Scientist: The target is a thiol-disulfide isomerase from Bacteroidota, possibly a single domain of it. Target sequence: MKLLFLFILAGSNLLFADWHPDFESARKLAKENGKYILLNFSGSDWCAPCIKLRQEVFDSKDFEQLAHNSLELYDADFPRKKKNQLSKELQESNDALAEKYNPLGKFPYTVILTADGKVVKAWEGYPDNNSALFIDQLKSVCDVKRP
The starting binder is a 94-residue minibinder. Starting sequence: MEEIRKIARRVFRYFIIFLQEHKNEDIEKALEIVFKEFREFLKKVKTLEDFLEIREVAKEHLEYYEKKNSVFGFLFRALYRILEEVIEEYEKKQ

A model of the two together, with the target as the first chain:
């Protein structure tokens, strides 16, 4: 009991990245803290490569540490199942983000933005299905001096 | 017109999502639904200028997807042809 309880406390939830509930929250904190924004376009209940990217990269320990230090995160999701339907406000916000940053409708599509919304770099799909490569590319972008 | 371009991009994003959602089903039936919905969308277009703006957006998607994905390359090639037919019919009635 005591050892199992200690293991549960040590193993809980501290390793997952925090995704903002809306884009404005991410943008505001990115501006205040001098960070970039990671904007991801996904289909959480239909897009297999989006799900794989989330599981292998965005849910990883290495990504969590990078994001904690360097990024504010927002996932512009486009779910199809009724039980996963977003609020009308979030649906319209995600549509507007896609119209601006993903006009060709790519999924997954990952974009690094400055706090004022300028595109720094974008990735189509899950490159080579290689989490270490993708994280290294994100680190390289985040190491560039911010204006 | 920027408004009609935004509408076209949203419609095309819906078609992309719909085909990917149904990729493990009868893709031919999914495409038939998309083509029918696109023709219904085009019936709501009122001016030649708007048709031409939608065609430019379709061309942008075709040029991209033709090199990347055969299903979406086929989709946007077919949508572009549907647009050309509708534009010709519209111009004959003017």
């Amino acid at each position: 009991m005591k050892l199992l309880f200690l293991f549960i406390l040590a193993g809980s939830n501290l390793l997952f990245a925090d995704w903002h509930p809306d884009f404005e929250s991410a943008r505001k904190l990115a501006k205040e803290n001098g960070k970039y924004i990671l904007l991801n376009f996904s289909g959480s209940d239909w897009c297999a490569p989006c799900i794989k990217l989330r599981q292998e990269v965005f849910d990883s320990k290495d990504f969590e540490q990078l994001a904690h230090n360097s990024l504010e995160l927002y996932d512009a999701d486009f779910p199809r199942k009724k039980k996963n339907q977003l609020s009308k406000e979030l649906q319209e916000s995600n549509d507007a983000l896609a119209e601006k940053y993903n006009p060709l409708g790519k999924f997954p599509y990952t974009v690094i933005l400055t706090a004022d919304g300028k595109v720094v770099k974008a990735w189509e799909g899950y490159p080579d299905n290689n989490s270490a490569l993708f994280i290294d590319q994100l680190k390289s972008v985040c190491d560039v001096k911010r204006p | 017109m920027e408004e009609i371009r935004k509408i076209a991009r949203r419609v095309f994003r819906y078609f992309i999502i719909f085909l990917q959602e149904h990729k493990n089903e009868d893709i031919e039936k999914a495409l038939e639904i998309v083509f029918k919905e696109f023709r219904e969308f085009l019936k709501k277009v009122k001016t030649l200028e708007d048709f031409l703006e939608i065609r430019e957006v379709a061309k942008e998607h075709l040029e991209y997807y033709e090199k990347k994905n055969s299903v979406f390359g086929f989709l946007f090639r077919a949508l572009y042809r549907i647009l050309e037919e509708v534009i010709e019919e519209y111009e004959k009635k003017q």
How does it sit on the target?

Colleague: Through two of its helices. On helix 1, Arg9 rests on the target's Pro103, while Arg10 and Arg13 face an acidic helix carrying Glu92, Asp95 and Glu99. Ile17 fills a pocket formed by the target's Trp46, Phe78, Arg80 and Phe107, and Glu21 pairs with Arg80. On helix 3, His61, Tyr64 and Tyr65 meet the target loop around Leu104, and Lys68 pairs with the target's Glu124. Trp46 adjoins the Cys-X-X-Cys motif that such enzymes use to rearrange disulfides. All of this, structures and outcomes alike, is computed; nothing has been measured. Each candidate is compared with the parent sequence, meaning the best design so far.

Scientist: The first candidate combines arginine 10 to lysine, histidine 61 to leucine and valine 86 to alanine. Arg10 forms salt bridges with the target's Glu92, Asp95 and Glu99; His61 hydrogen-bonds to the backbone of Pro103 and packs against Leu104; Val86 touches nothing steadily. Is this set expected to increase the affinity of the binder for the target?

Colleague: No; a large decrease is expected, so the parent sequence stays. Lys10 keeps only Asp95, Leu61 keeps Leu104 without the hydrogen bond, and Ile16 loses Gly105. The thinner charge pairing probably matters, though the substitutions can't be separated.

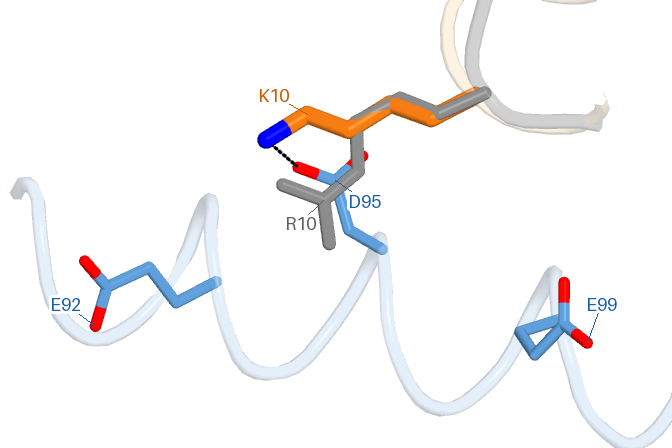
Arginine 10 to lysine, with the old side chain in gray, the new one in orange and the target's Glu92, Asp95 and Glu99 in blue. Throughout, dashed lines are the polar contacts of just the one model drawn; some don't hold up in repeat predictions, and the text doesn't count them.

Scientist: Next, glutamine 20 to asparagine with histidine 61 to phenylalanine. Gln20 lies against the target's Trp46, and His61 has the Pro103 and Leu104 contacts already described. How is the thermodynamic favourability of binding affected?

Colleague: It is predicted to go up, and this becomes the parent sequence. Asn20 stays on Trp46, and Phe61 packs against Leu104 without the old hydrogen bond. Arg13 now pairs with the target's Glu99 and bonds to the backbone of Pro103, although Arg9 lets go of Pro103 and Arg13 of Phe78. A greasy aromatic ring plausibly suits Leu104, but neither substitution is tested alone.

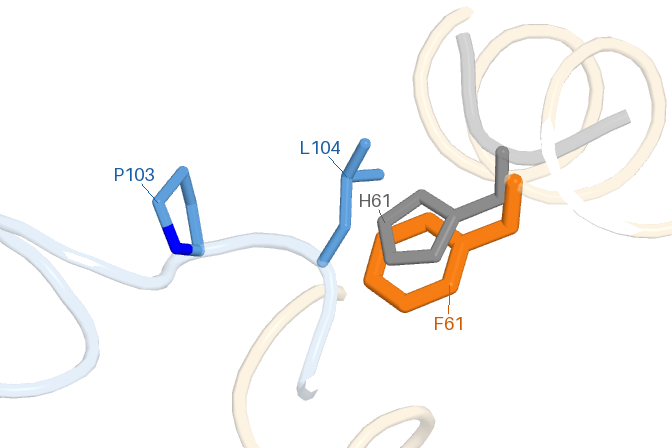
Histidine 61 to phenylalanine, beside the target's Pro103 and Leu104.

Scientist: Now glutamate 21 to valine, glutamate 60 to methionine and tyrosine 64 to arginine. Glu21 has its salt bridge with the target's Arg80, Glu60 only grazes Leu104, and Tyr64 packs on Leu104 and Lys106 and hydrogen-bonds to Glu124. Is this an upgrade over the parent sequence for binding?

Colleague: No, it's a predicted downgrade, and the parent sequence stands. Val21 touches Trp46 and Arg80 but cannot pair with the arginine. Met60 still only grazes Leu104. Arg64 gains a salt bridge with Glu124, yet sits near the target's Lys106, where like charges likely repel.

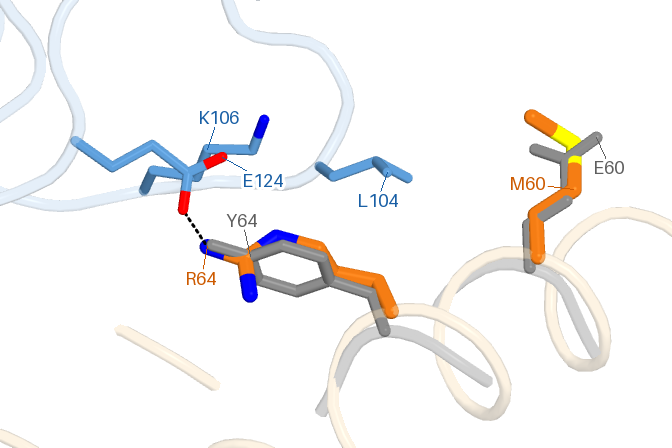
Tyrosine 64 to arginine and glutamate 60 to methionine, with the target's Leu104, Lys106 and Glu124.

Scientist: Then isoleucine 17 to leucine, glutamate 21 to tyrosine and phenylalanine 61 to isoleucine. Ile17 fills the pocket of Trp46, Phe78, Arg80 and Phe107, Glu21 pairs with Arg80, and Phe61 covers Leu104, all on the target. Is the set likely to hurt the interaction?

Colleague: Yes, it likely hurts it badly, so it is set aside. The model offers no trustworthy placement, so there are no new contacts to read. Tyr21 has no negative charge to offer Arg80, which may contribute, but the blame can't be divided.

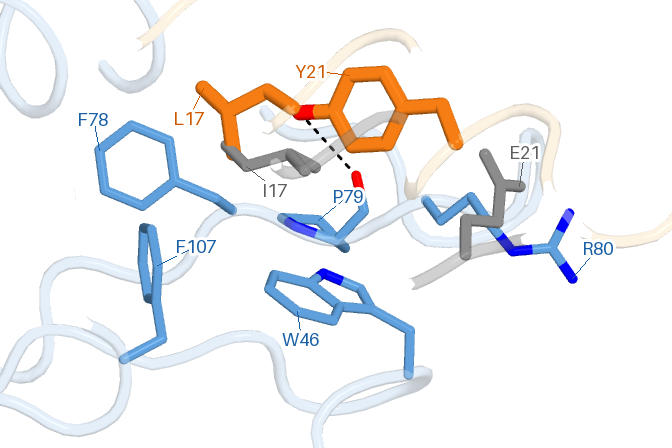
Isoleucine 17 to leucine and glutamate 21 to tyrosine, near the target's Trp46, Phe78, Pro79, Arg80 and Phe107.

Scientist: What about isoleucine 16 to phenylalanine with tyrosine 65 to phenylalanine? Ile16 brushes the target's Leu104 and Gly105, and the Tyr65 side chain hydrogen-bonds to the backbone of both. Does this undermine what the parent sequence already does well?

Colleague: Yes, it is predicted to undermine it severely, and the parent sequence is kept. The binding pose is too uncertain to interpret. One likely factor is that Phe65 lacks the hydroxyl group and so cannot make Tyr65's hydrogen bonds.

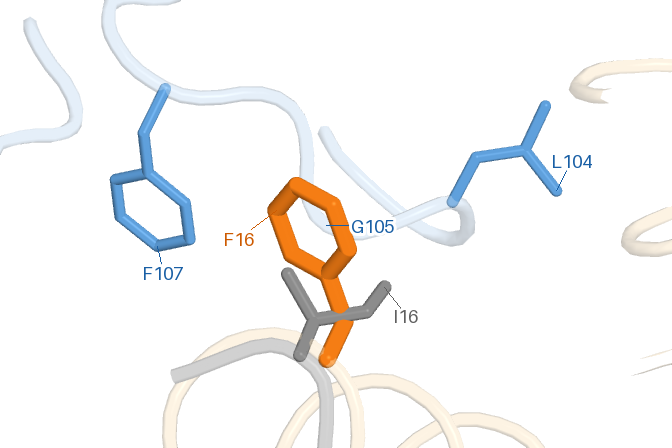
Isoleucine 16 to phenylalanine, with the target's Leu104, Gly105 and Phe107.

Scientist: The next candidate has lysine 6 to arginine, arginine 9 to glycine and glutamate 60 to serine. Lys6 packs against the target's Glu99, Arg9 forms a salt bridge with it, and Glu60 grazes Leu104. Is an increase in affinity expected?

Colleague: No; a decrease is expected, and the parent sequence remains. Arg6 still lies on Glu99 and Ser60 still grazes Leu104, but Gly9 reaches nothing, and Arg13 loses its own salt bridge with Glu99. Weaker charge pairing at that glutamate is the probable reason.

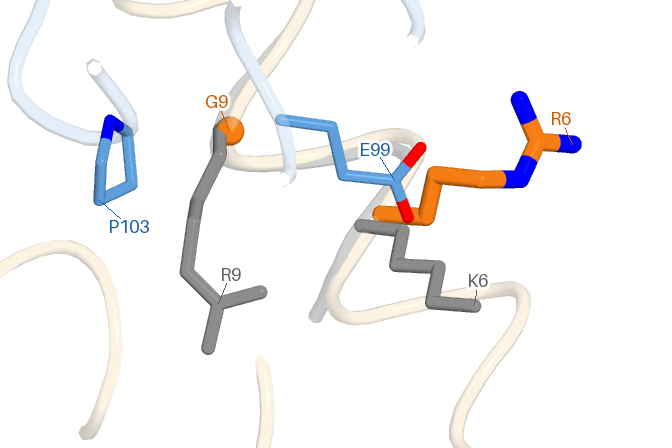
Lysine 6 to arginine and arginine 9 to glycine, around the target's Glu99 and Pro103.

Scientist: Consider lysine 6 to leucine with arginine 10 to tyrosine. Lys6 packs on the target's Glu99, and Arg10 pairs with Asp95. What happens to the favourability of binding?

Colleague: It is predicted to go down sharply, so nothing is carried forward. No dependable pose emerges. Both substitutions remove positive charge facing an acidic surface, a plausible cause.

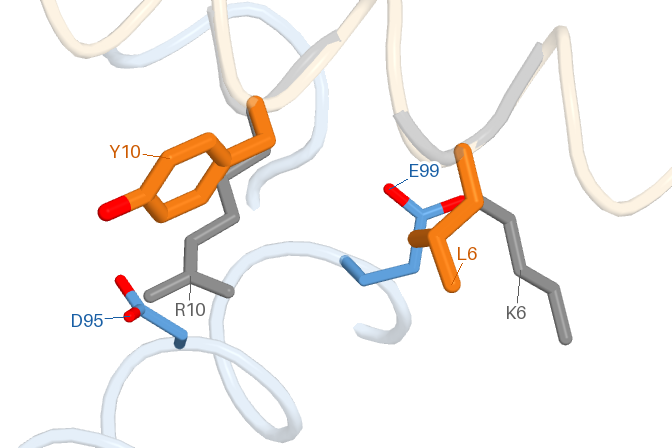
Arginine 10 to tyrosine and lysine 6 to leucine, laid onto the earlier design's pose beside the target's Asp95 and Glu99.

Scientist: Now arginine 9 to tyrosine, asparagine 20 to glutamine and glutamate 21 to aspartate. Arg9 pairs with the target's Glu99, Asn20 lies on Trp46, and Glu21 pairs with Arg80. Upgrade or not?

Colleague: A downgrade, by the predictions, and the parent sequence holds. Tyr9 moves onto Pro103, Gln20 stays on Trp46 and gains a hydrogen bond from its backbone to Arg80, and Tyr14 engages Asp95. Against that, Asp21 hardly meets Arg80, and Arg13 loses its salt bridge with Glu99. Aspartate keeps the charge but is shorter, which may explain the lost pairing at Arg80.

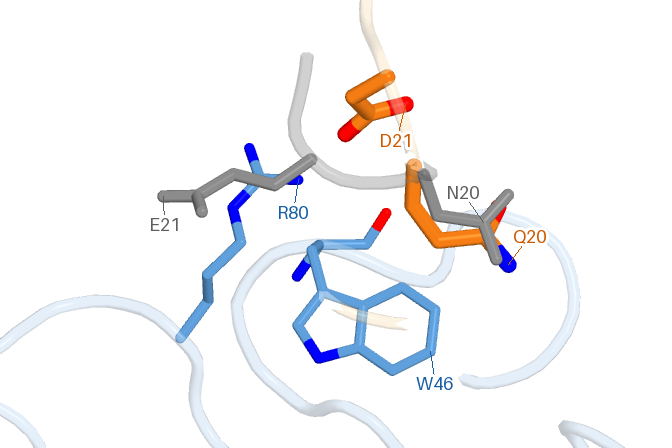
Glutamate 21 to aspartate and asparagine 20 to glutamine, with the old binder laid onto the new pose near the target's Trp46 and Arg80.

Scientist: Next come isoleucine 7 to glutamate, tyrosine 65 to tryptophan and leucine 83 to serine. Tyr65 bonds to the backbone of the target's Leu104 and Gly105; the other two have no steady contact. Is this likely to hurt the interaction?

Colleague: No, it should actually help, and it becomes the parent sequence. Trp65 keeps the hydrogen bond to Leu104's backbone, gives up the one to Gly105, and packs on Lys106. Arg10 and Arg13 also pack against Asp95 and Glu99. The broader aromatic surface over Lys106 is a reasonable explanation, but Glu7 and Ser83, still without contacts, could contribute indirectly.

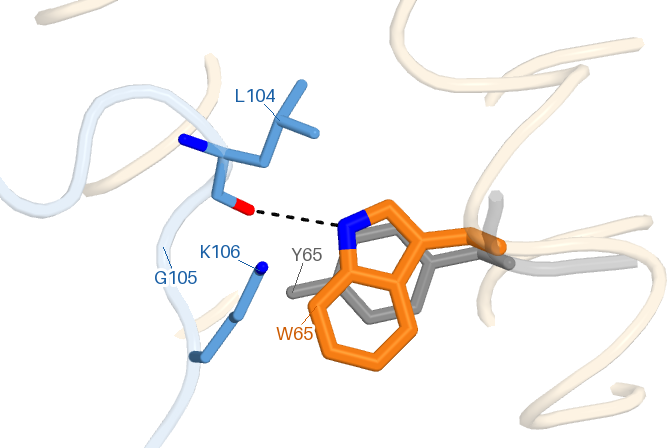
Tyrosine 65 to tryptophan, against the target's Leu104, Gly105 and Lys106.

Scientist: Then lysine 6 to glutamine, arginine 13 to glutamate and phenylalanine 61 to leucine. Lys6 packs on the target's Glu99 and Phe61 on Leu104. Arg13 pairs with Glu99, bonds to Pro103's backbone, and packs on Ala98 and Gly105. Does the set undermine the parent sequence's strengths?

Colleague: Yes, heavily, according to the predictions, and it is dropped. The modelled complex is too unsure to yield contacts. Glu13 would bring a negative charge towards Glu99, so repulsion is a likely contributor.

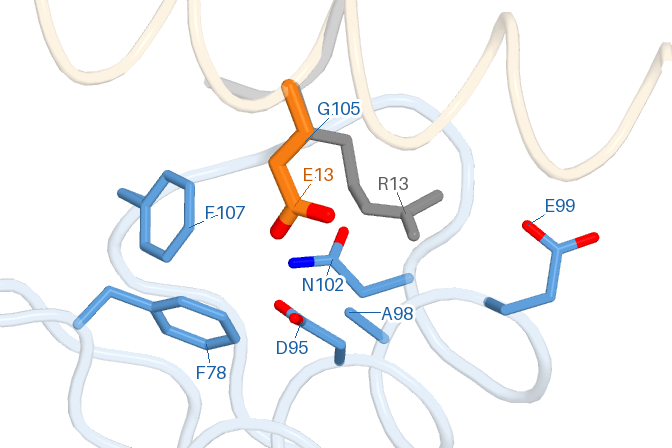
Arginine 13 to glutamate, laid onto the earlier design's pose with the target's Phe78, Asp95, Ala98, Glu99, Asn102, Gly105 and Phe107.

Scientist: How about arginine 13 to glutamine, phenylalanine 18 to isoleucine and lysine 68 to asparagine? Arg13 has the same contacts as before, Phe18 brushes the target's Arg80, and Lys68 pairs with Glu124. Is higher affinity expected?

Colleague: No; a large decrease is expected, and the parent sequence stays put. Again there is no pose to rely on. Glutamine and asparagine are polar but uncharged, so neither can replace the lost salt bridges.

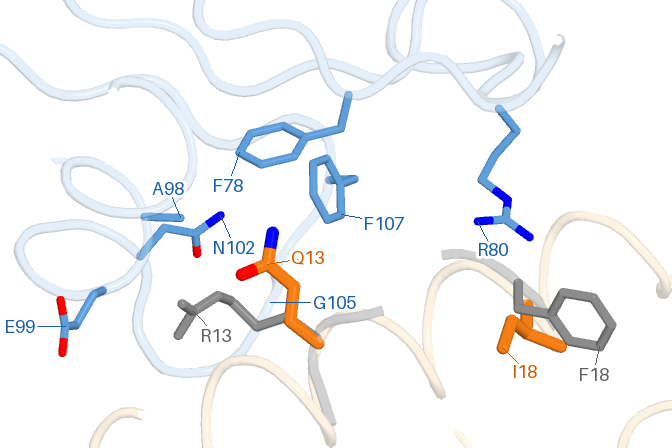
Arginine 13 to glutamine and phenylalanine 18 to isoleucine, by the target's Phe78, Arg80, Ala98, Glu99, Asn102, Gly105 and Phe107.

Scientist: Try arginine 10 to leucine with arginine 13 to phenylalanine. Arg10 pairs with the target's Asp95, and Arg13 with Glu99. Which way does favourability move?

Colleague: Down, in the predictions, so the parent sequence is retained. Leu10 still packs on Asp95, and Phe13 packs on Phe78, Ala98, Gly105 and Phe107. Arg9, however, loses its salt bridge with Glu99. The added hydrophobic packing apparently doesn't repay the lost charge pairing.

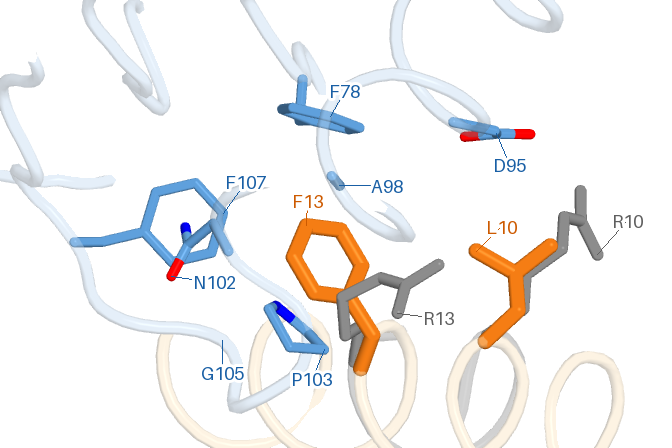
Arginine 13 to phenylalanine and arginine 10 to leucine, near the target's Phe78, Asp95, Ala98, Asn102, Pro103, Gly105 and Phe107.

Scientist: Now tyrosine 14 to lysine and isoleucine 16 to arginine. Tyr14 packs on the target's Phe78 and Asp95 and hydrogen-bonds to Gln91 and Asp95, while Ile16 brushes Leu104 and Gly105. Is it an upgrade?

Colleague: No, it's a steep predicted downgrade, and it goes no further. Arg16 gains a hydrogen bond to Gly105's backbone, but Lys14 finds no steady partner. Lysine has no aromatic ring to lay against Phe78, which probably matters.

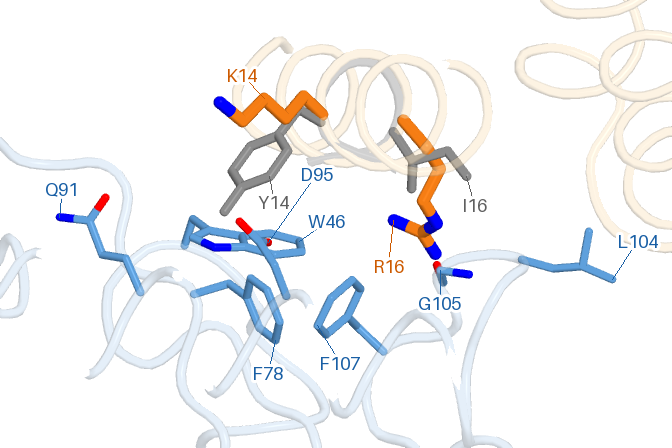
Tyrosine 14 to lysine and isoleucine 16 to arginine, with the target's Trp46, Phe78, Gln91, Asp95, Leu104, Gly105 and Phe107.

Scientist: Next, arginine 13 to isoleucine, isoleucine 17 to tryptophan and tyrosine 64 to glutamine. Arg13 pairs with the target's Glu99, Ile17 fills the Trp46 and Phe78 pocket, and Tyr64 packs on Leu104 and Lys106 and bonds to Glu124. Is harm likely?

Colleague: Yes, serious harm is likely, so the parent sequence is unchanged. No pose is clear enough to describe. Ile13 cannot form a salt bridge with Glu99, which may be part of the cause.

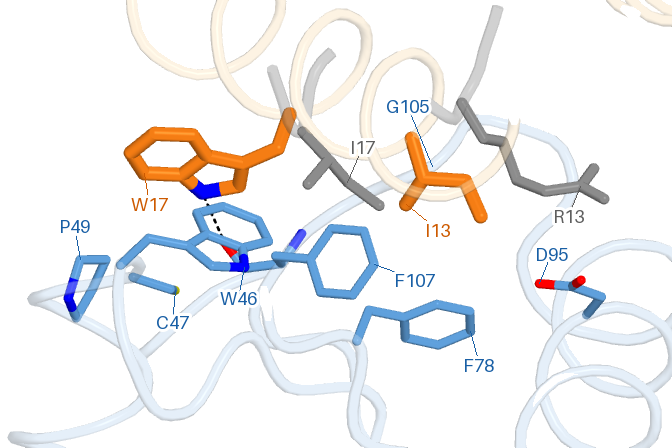
Arginine 13 to isoleucine and isoleucine 17 to tryptophan, around the target's Trp46, Cys47, Pro49, Phe78, Asp95, Gly105 and Phe107.

Scientist: Then lysine 6 to glutamine, glutamate 21 to arginine and tyrosine 64 to methionine. Lys6 packs on the target's Glu99, Glu21 pairs with Arg80, and Tyr64 has the contacts just mentioned. Does this build on the parent sequence or undermine it?

Colleague: It is predicted to undermine it strongly, and it is not adopted. Gln6 remains on Glu99, and Met64 keeps Leu104 and Lys106 but not the hydrogen bond to Glu124. Arg21 now faces the target's Arg80, where repulsion between like charges is the likeliest problem.

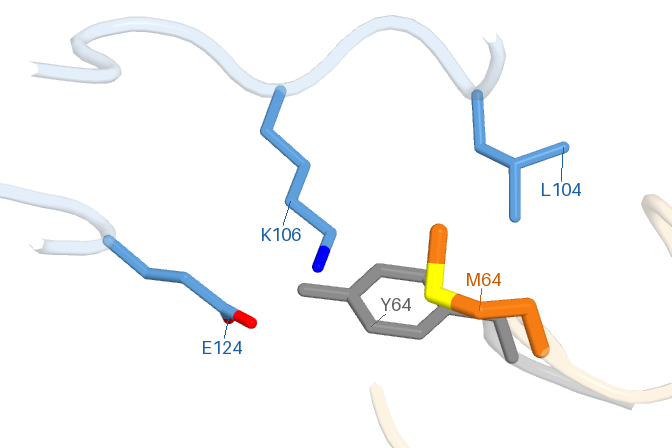
Tyrosine 64 to methionine, beside the target's Leu104, Lys106 and Glu124.

Scientist: What of asparagine 20 to methionine with tyrosine 64 to alanine? Asn20 lies on the target's Trp46; Tyr64 touches Leu104, Lys106 and Glu124. Is affinity expected to rise?

Colleague: No; no real change is expected, so the parent sequence stays. Met20 packs on Phe107 as well as Trp46, while Ala64 retains only Leu104. The larger hydrophobic side chain at 20 may offset what the small alanine gives up.

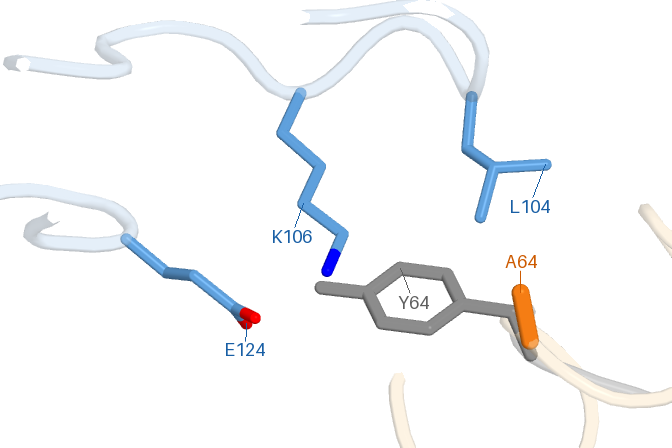
Tyrosine 64 to alanine, with the target's Leu104, Lys106 and Glu124.

Scientist: Now isoleucine 17 to leucine with tyrosine 64 to valine. Ile17 packs on the target's Trp46, Phe78, Arg80 and Phe107, and Tyr64 is as before. What does that do to favourability?

Colleague: It is predicted to fall a long way, and the parent sequence survives. Leu17 loses only Arg80, and Val64 keeps only Leu104. Tyr14 also drops Phe78 and Gln91. Leucine's different branching may disturb the fit in the pocket, but the contacts don't fully explain so large a drop.

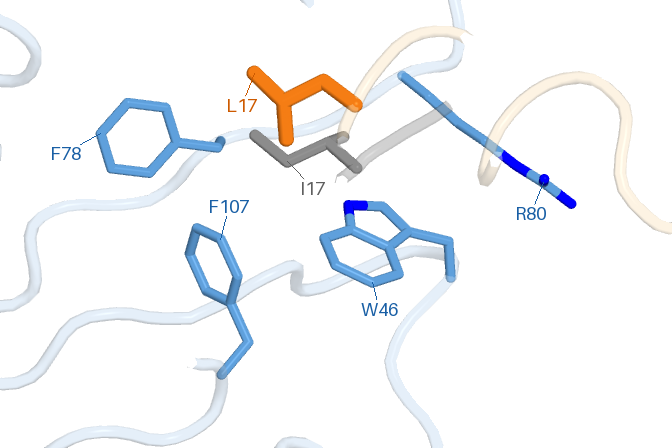
Isoleucine 17 to leucine, in the pocket of the target's Trp46, Phe78, Arg80 and Phe107.

Scientist: And lysine 6 to asparagine, tyrosine 14 to tryptophan and asparagine 20 to leucine? Lys6 packs on the target's Glu99, Tyr14 contacts Phe78, Gln91 and Asp95, and Asn20 lies on Trp46. Is it better than the parent sequence?

Colleague: No, it's a predicted downgrade, and the parent sequence is kept. Asn6 and Leu20 hold their places. Trp14 still packs on Phe78 and bonds to Asp95, but loses its hydrogen bond to Gln91. With so much preserved, the contacts give no clear reason for the decline.

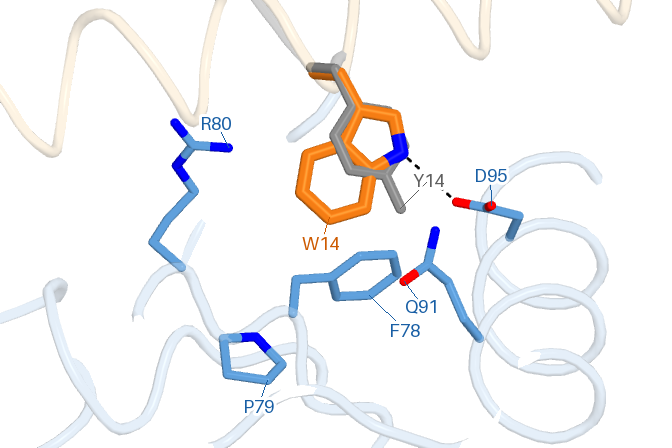
Tyrosine 14 to tryptophan, by the target's Phe78, Pro79, Arg80, Gln91 and Asp95.

Scientist: So which design ends up best?

Colleague: The parent sequence formed by isoleucine 7 to glutamate, glutamine 20 to asparagine, histidine 61 to phenylalanine, tyrosine 65 to tryptophan and leucine 83 to serine. It is predicted to bind better than the starting design. Final sequence: MEEIRKEARRVFRYFIIFLNEHKNEDIEKALEIVFKEFREFLKKVKTLEDFLEIREVAKEFLEYWEKKNSVFGFLFRALYRISEEVIEEYEKKQ

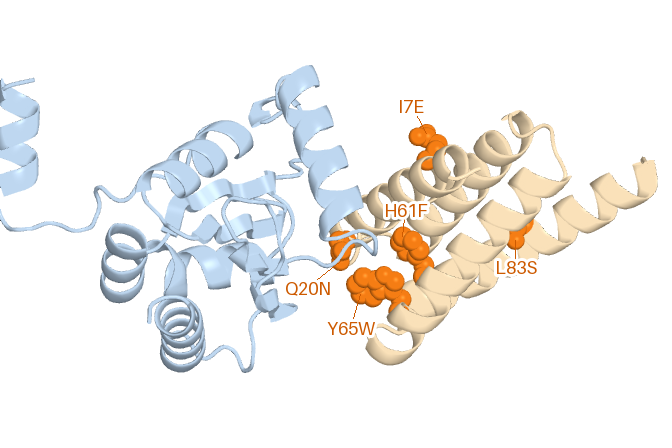
The whole final complex, with the target in pale blue, the binder in pale orange and the side chains that differ from the start as orange spheres.

Scientist: What does this target want from a binder?

Colleague: The predictions favor positive charge towards the target's acidic helix: arginines at 9, 10 and 13, facing Asp95 and Glu99. Every replacement tried there, whether hydrophobic, neutral or acidic, or lysine at 10, sits in a losing candidate. Lys6 looks helpful too, with less certainty.

They favor glutamate at 21 for the target's Arg80; aspartate seems too short, and arginine brings like charges together. Tyr14 suits Phe78, Gln91 and Asp95, and Ile17 suits the pocket beside Trp46; leucine and tryptophan at 17 appear only in losing sets.

On helix 3, the predictions favor aromatics: phenylalanine at 61 against Leu104, and at 65 a tryptophan that can still hydrogen-bond to the loop's backbone, which phenylalanine cannot. Lys68 makes sense opposite Glu124. Tyr64 is less certain, since alanine there comes out level alongside methionine at 20. Position 20 itself seems tolerant, as long as it covers Trp46.

The things to avoid are acidic groups near Glu99, positive ones near Arg80 or Lys106, and trading salt bridges for grease. Most of these substitutions were tried in combination, so each lesson is a leaning, not a proof.